# Antibody variants against NifU-like protein

The target, NifU-like protein: MQYTEKVMEHFMNPHNVGVIENPSGYGKVGNPSCGDIMEIFIKVEDNIITDVKFRTFGCASAIASSSVSTELIMGKTVDEALALTNKKVVEALGGLPPVKMHCSVLAEEAIKLAIEDYLSKKDKKEEK

The starting Fv, with heavy (HC) and light (LC) chains each numbered sequentially: VH: QVQLQQWGAGLLKPSETLSLTCAVYGGSISDYLWSWIRQPPGKGLEWIGEILDDGYTNYNPSLKSRVTMSVDTSKNQFSLKVSSVTAADTAVYFCARTADFPGGPDVWGKGTTVTVSS VL: QSVLTQPPSASGTPGQRVSISCSGSSSNLGSSDVWWYQQLPGTAPKLLIFQDSFRPSGVPDRFSGSKSGTSASLAISGLRSEDEADYYCAAWDSSLGARVFGTGTKVTVL

This is the structural model for those sequences.
């Protein structure tokens, strides 16, 4: 089997699929090397991530990485979510094929971009 | 289920602009990735490009300079333009949807035959 | 030059097993999953296999797919006359930054 049972579970039955209208933060990343498009939407209340949605077009490992990453950051503080690493994503999936390791990096980056978008919008409102 | 209906002019002269439209039924254009694929007579399939409703596009490098895709969310439609056509652009053109599962084109229009006169 | 190469034809009699190869490189099949499409004469392609080996709902289990290294294979067991069609593999190519299709295989049922 090329993929673990955990990867297959998240690929076949992904968690938190969808979009958030008017999200607190939005991140989108694409990588020409794999053709994946990964979008993460977060809702933040009192420094806690209270909702997360994703929309990913790509391979099974990209979908599984997105799905598990949303679970890893749900209910976390903004700082805890920002600390999520590709290593933790891979561990939660029980491993990825070596040629697919970049999918966990995209998930980390998409979440980072969503949080940075939130922080940027929050800073602008506080300065005004 | 998602269904695609496509249309556009089928006969063109060299240097004209090919323009095709694909209407989406049974789903929202905002939920999926949309693409165009073409097939010259007696030949295989060639991916032209893909688009999301937020303005993301990715075009086949061999066609990139002449291709523009667009989405009209109010009409639930997406479109293809290919400028400066030649006889080499004669093909059947298909629109297609990609959902996150299965991660590739899975619903196809019936195709539009485009002939560029010589 | 196509980046995914398939034999131009394959044939069998009803009930036989037919296999179609798809040969690529490290920039496509070496890192990308593979999709397979069936194109009946005069029709649009239909997705047959996705993510190397999965079948969409409604595709019979006599169609199976596999991928190893830079090669992929589609197998049709229990060949039927309605399987007479063109078959294409597809993948993402990282060098091109594009989706690519194989050269196509015409399957004939004898």
């Amino acid at each position: 089997m090329q993929y673990t049972e955990k990867v297959m579970e998240h690929f076949m039955n992904p968690h938190n699929v969808g979009v958030i209208e008017n999200p607190s933060g939005y991140g989108k990343v694409g990588n020409p090397s794999c053709g994946d498009i990964m979008e993460i939407f977060i809702k933040v209340e009192d420094n806690i991530i209270t909702d997360v949605k994703f929309r990913t077009f790509g391979c099974a490992s990209a979908i599984a990485s997105s799905s598990v990453s949303t679970e890893l950051i749900m209910g976390k503080t903004v700082d805890e979510a920002l600390a999520l690493t590709n290593k933790k994503v891979v561990e939660a999936l029980g491993g990825l094929p070596p040629v697919k390791m970049h999918c966990s990096v995209l998930a980390e980056e998409a979440i980072k971009l969503a949080i940075e978008d939130y922080l940027s919008k929050k800073d602008k409102k506080e300065e005004k | 289920q998602v269904q695609l209906q496509q249309w556009g002019a089928g006969l063109l002269k060299p240097s004209e602009t090919l323009s095709l439209t694909c209407a989406v039924y049974g789903g929202s254009i905002s939920d999926y990735l949309w693409s165009w694929i073409r097939q010259p007579p007696g030949k295989g399939l060639e991916w032209i490009g893909e688009i999301l409703d937020d303005g993301y596009t990715n075009y086949n490098p061999s066609l990139k300079s002449r291709v523009t895709m667009s989405v009209d969310t109010s009409k639930n439609q997406f479109s293809l333009k290919v400028s400066s056509v030649t006889a080499a652009d004669t093909a059947v053109y298909f629109c297609a949807r990609t959902a996150d599962f299965p991660g590739g084109p899975d619903v196809w229009g019936k195709g539009t035959t485009v002939t560029v006169s010589s | 030059q196509s980046v995914l190469t398939q034999p131009p034809s394959a044939s069998g009699t009803p009930g036989q097993r037919v296999s179609i190869s798809c040969s690529g490189s490290s920039s496509n099949l070496g890192s990308s999953d593979v999709w397979w499409y069936q194109q009946l004469p005069g029709t649009a392609p239909k997705l047959l296999i996705f993510q190397d080996s999965f079948r969409p709902s409604g595709v019979p289990d006599r169609f199976s797919g596999s991928k190893s290294g830079t090669s992929a294979s589609l197998a049709i067991s229990g060949l039927r006359s309605e399987d007479e069609a063109d078959y294409y593999c597809a993948a993402w190519d990282s060098s091109l930054g594009a989706r690519v299709f194989g050269t196509g295989t015409k399957v004939t049922v004898l």

Nothing was measured in the laboratory; all structures and effects on binding are a model's predictions.

## HC L52->F / D54->L / Y56->F

HC L52 and Y56 lay against target I37, with L52 also reaching F57. HC D54 hydrogen-bonded to target Y26 and paired with K28, though it sat near the like-charged E39. The three swaps were predicted to diminish binding, and the starting design remained the current lead. No reliable pose emerged, but leucine cannot form a salt bridge, which may have contributed.

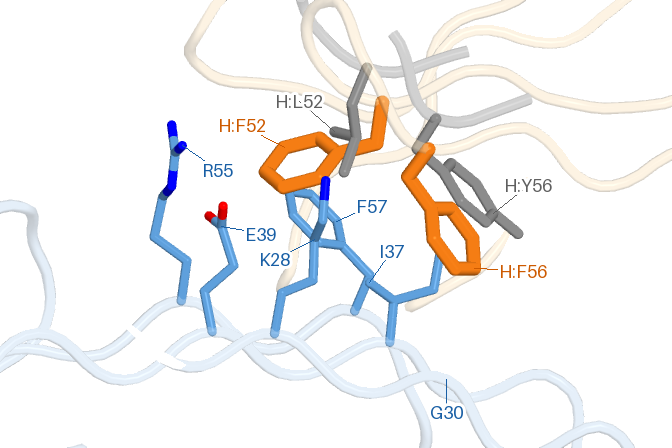
HC L52->F / Y56->F near target K28, I37 and F57, with old side chains gray, new ones orange and target residues blue. Here and below, any dashes link polar atoms that lie close in one sampled model; only those that persist from model to model count as bonds in the text.

## LC Q51->H

LC Q51, in CDR-L2, rested on target F11, C59 and A60 and hydrogen-bonded to the backbone of G58 and A60. Histidine was expected to help and was carried forward. It kept the packing without those hydrogen bonds, while LC D33 gained contact with target C59 and lost its bond to Y3. Fit may matter more here than hydrogen bonding.

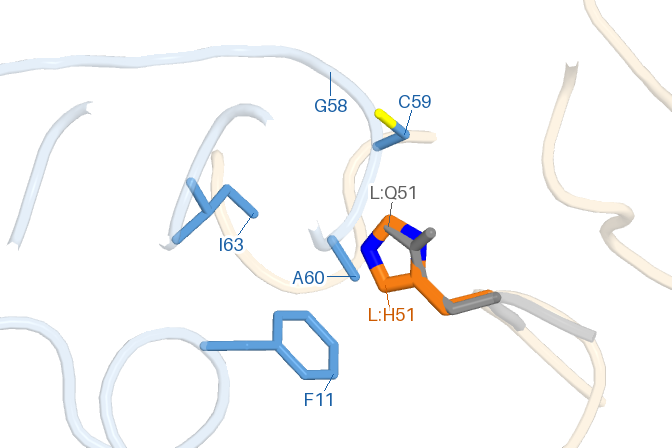
LC Q51->H beside target F11, C59 and A60.

## HC L33->V / HC D54->G / LC G97->L

HC L33 covered target I37 and F57, HC D54 paired with K28, and LC G97 grazed P32. Replacing them was computed to be highly unfavorable. The candidate could not be placed with confidence, so lost packing and charge pairing are only possible causes.

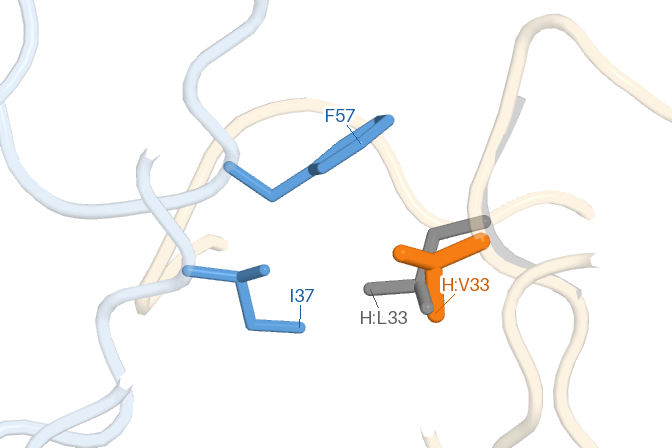
HC L33->V laid onto the earlier design's pose, with target I37 and F57.

## HC I29->L / D53->E / D100->Q

HC I29 and D53 had no stable target contact, and HC D100 only brushed target V17, T56, F57 and I63. This candidate was far more likely to bind, by the model, and became the current lead. HC E53 formed a salt bridge with target R55, plausibly because glutamate reaches one carbon farther. HC Q100 settled against R55, T56 and F57 and bonded to the T56 backbone, while HC L29 stayed uninvolved. No single swap could be credited.

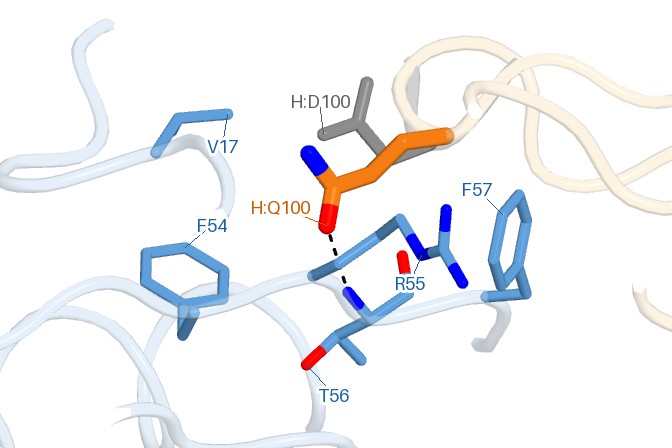
HC D100->Q beside target R55, T56 and F57.

## HC E53->D / A99->N / Q100->D

HC E53 held target R55, HC A99 skimmed F57, and HC Q100 lay along R55 to F57. These swaps were expected to hurt badly. HC D53 lost the salt bridge, HC D100 kept the packing but not the hydrogen bond, and HC N99 remained marginal. The shorter acid at HC 53 probably could not reach the arginine.

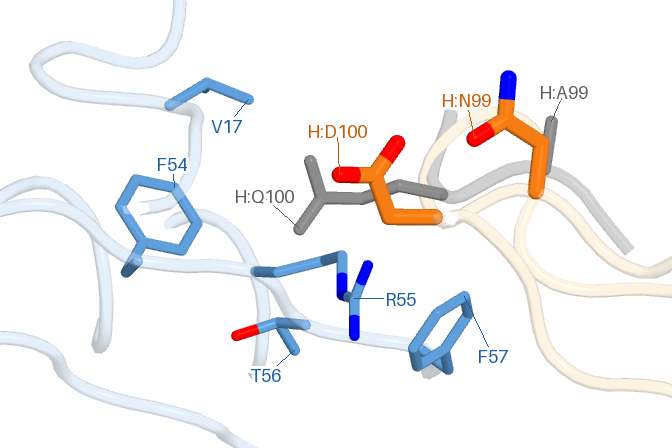
HC A99->N / Q100->D near target R55, T56 and F57.

## LC S94->L

LC S94, in CDR-L3, sat against target S33. Leucine was computed to be unfavorable. It contacted C34 instead, and LC W92 gained a bond to the target S33 backbone. This loop may accommodate a small polar neighbor more easily than a branched hydrophobic one.

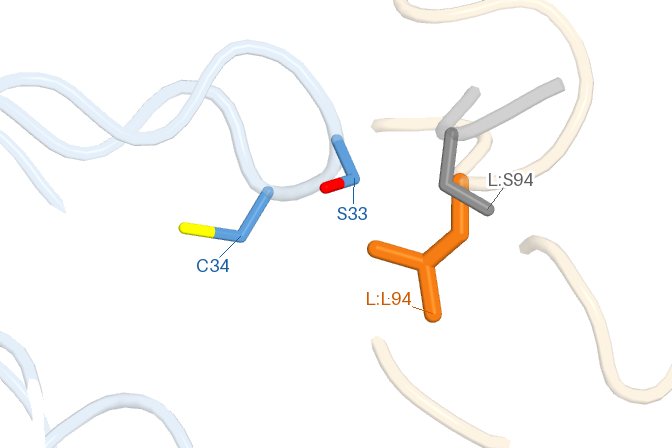
LC S94->L beside target S33 and C34.

## HC A99->N / Q100->D / P102->I

In CDR-H3, A99 skimmed target F57, Q100 lay along R55 to F57, and P102 made no lasting contact. The swaps were predicted to boost binding, and all three were kept. HC D100 touched R55 and F57 but no longer T56, and the other two gained nothing, so contacts do not explain the result. The earlier candidate with N99 and D100 lacked both E53 and I102, suggesting that one or both of these HC residues mattered.

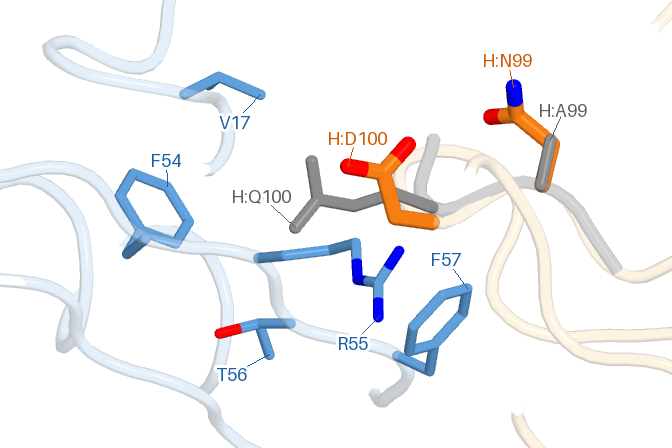
HC A99->N / Q100->D with target V17, R55 and F57.

## HC D100->V / LC D33->Y / LC W92->N

HC D100 contacted target R55 and F57. LC D33 touched C59, bonded to the A60 backbone and paired with K100, while LC W92 lay across P32, C34 and G35. The candidate was much less likely to bind, by the model. It had no dependable pose; removing a salt bridge and a broad ring together may have cost too much.

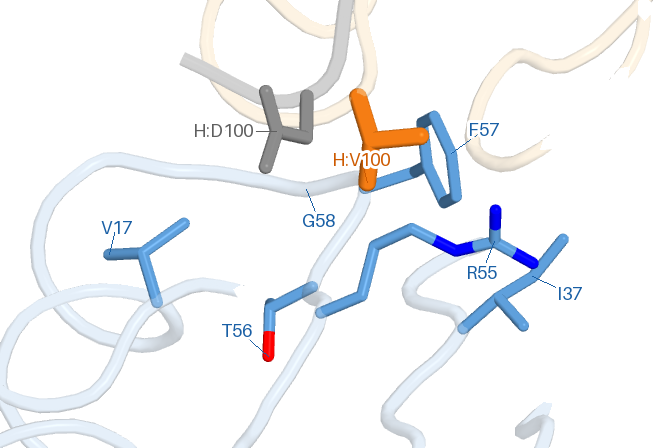
HC D100->V laid onto the earlier design's pose, near target R55 and F57.

## LC S31->E

LC S31 hydrogen-bonded through its backbone to target K100. Glutamate left predicted binding about the same and was not adopted. The bond persisted, presumably because it needs no particular side chain.

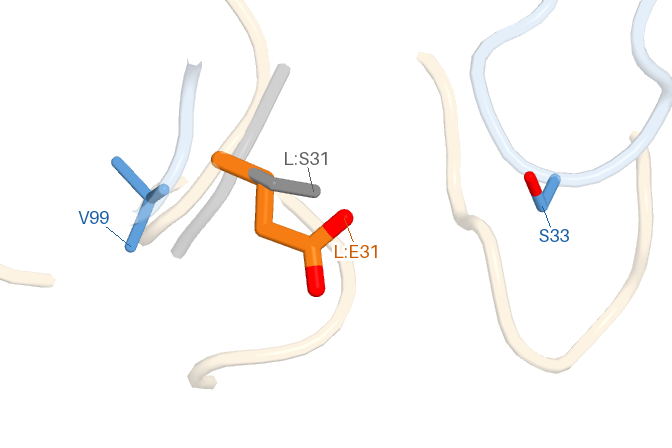
LC S31->E near target S33 and V99.

## LC W92->S

LC W92 covered target P32, C34 and G35 and bonded to the P32 backbone. Serine was expected to hurt. It scarcely reached C34 and G35, suggesting that the loop needs the large indole surface. LC R99 gained a bond to the G35 backbone, but HC E53 lost target R55 and HC D54 approached the like-charged E39.

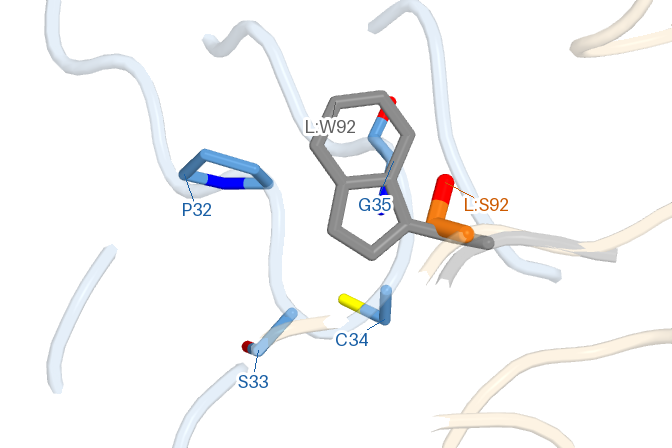
LC W92->S against target P32, C34 and G35.

## HC D31->Y

HC D31, in CDR-H1, made only glancing contact with target R55 and F57. Tyrosine was computed to be roughly neutral, and the current lead stood. The ring rested on target V19, a contact that apparently added little.

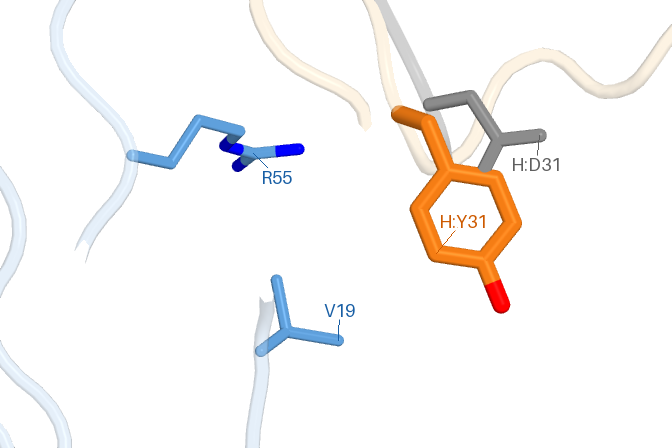
HC D31->Y near target V19 and R55.

## HC S30->D / T98->W / D100->Y

The HC S30 backbone bonded to target R55, HC T98 grazed F57, and HC D100 touched both. These swaps were predicted to diminish binding sharply. HC W98 and Y100 both met F57, and Y100 reached V17, but HC 30 and 100 let go of R55. HC D31 paired with that arginine instead, HC D54 neared target E39, and LC F54 touched M8. Two added rings may have crowded the strand around target F57.

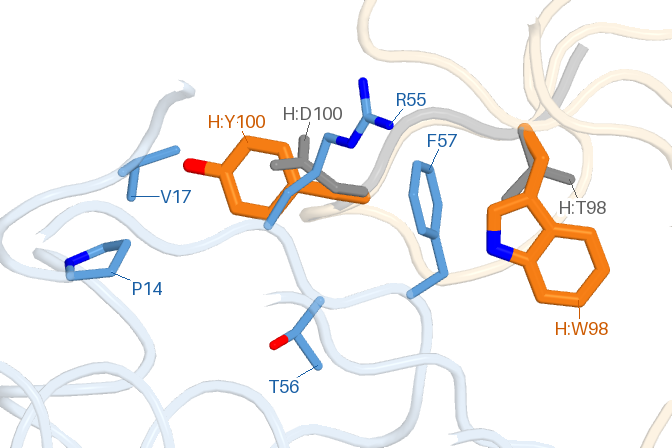
HC T98->W / D100->Y near target V17, R55 and F57.

## HC D100->Y / HC F101->N / LC H51->F

HC D100 lay on target R55 and F57, HC F101 on F11 and M12, and LC H51 on F11, C59 and A60. The combination was computed to be strongly unfavorable. HC Y100 traded R55 for V17, and HC N101 only brushed I63. LC F51 added I63, while LC D33 lost C59. Uncovering the hydrophobic helix face at target F11 and M12 is a plausible cause, though it was not isolated.

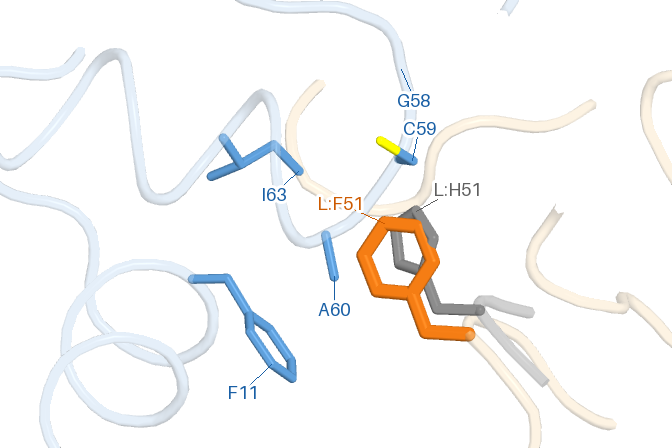
LC H51->F among target F11, C59, A60 and I63.

## HC E50->F / HC G103->N / LC G97->F

HC E50, HC G103 and LC G97 lightly touched target I37, G58 and P32, respectively. Enlarging all three was expected to hurt greatly. The model found no convincing pose; the glycines may provide room or backbone flexibility that larger residues cannot.

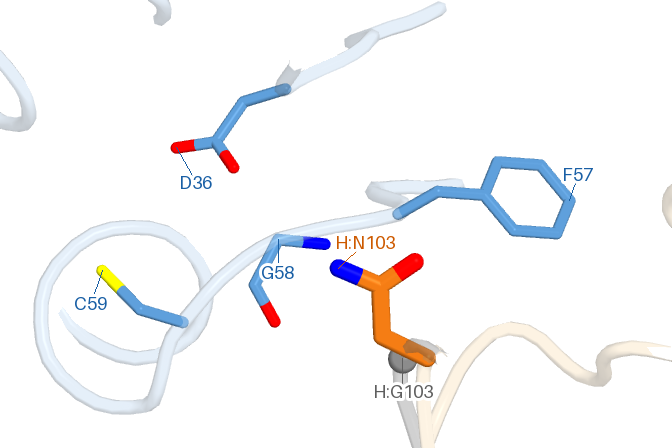
HC G103->N near target F57, G58 and C59.

## HC L52->F / HC D54->P / LC S31->D

HC L52 rested on target F57, HC D54 paired with K28, and the LC S31 backbone bonded to K100. By the model, this candidate was far less likely to bind. HC F52 added I37 and E39, and LC D31 kept its bond, but HC P54 lost contact and HC E53 released R55. Extra packing apparently could not replace two salt bridges, and proline may have distorted CDR-H2.

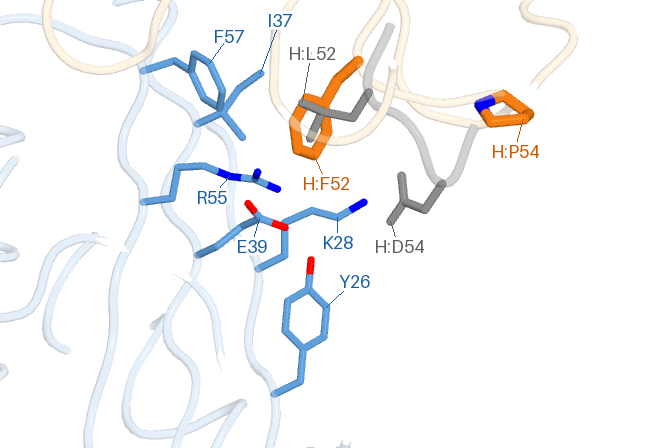
HC L52->F / D54->P near target K28, I37, E39 and F57.

## The resulting design and what the target favors

The best design carried HC I29->L / D53->E / A99->N / P102->I and LC Q51->H. It had a confidently modelled interface and was predicted to be far more likely to bind than the start.

Its sequence: VH: QVQLQQWGAGLLKPSETLSLTCAVYGGSLSDYLWSWIRQPPGKGLEWIGEILEDGYTNYNPSLKSRVTMSVDTSKNQFSLKVSSVTAADTAVYFCARTNDFIGGPDVWGKGTTVTVSS VL: QSVLTQPPSASGTPGQRVSISCSGSSSNLGSSDVWWYQQLPGTAPKLLIFHDSFRPSGVPDRFSGSKSGTSASLAISGLRSEDEADYYCAAWDSSLGARVFGTGTKVTVL

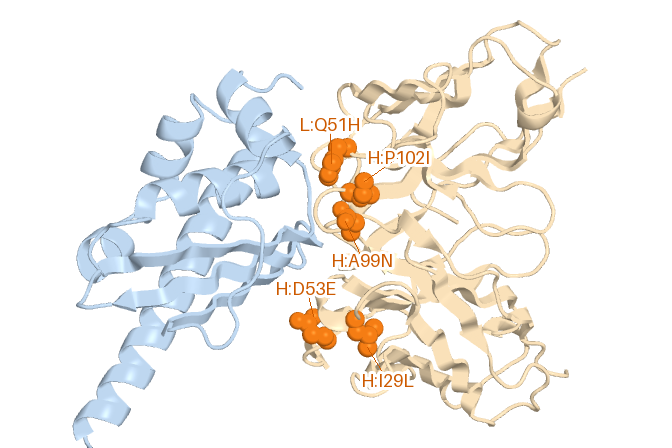
The final complex, with the target pale blue, the binder pale orange and side chains that differ from the start as orange spheres.

The predictions favor hydrophobic cover for three target patches: HC L33, L52 and Y56 over I37 and F57; HC F101 and LC F54 over F11 and M12; and LC W92 over the loop from P32 to G35. They also favor acids facing the target's basic residues, with HC E53 at R55, HC D54 at K28 and LC D33 at K100. Histidine is preferred to glutamine at LC 51, and serine to leucine at LC 94.

The predictions disfavor shrinking LC W92. On the less direct evidence of combined swaps, they also argue against removing those acids or HC F101, putting tyrosine at HC 100, and enlarging the glycines at HC 103 and LC 97.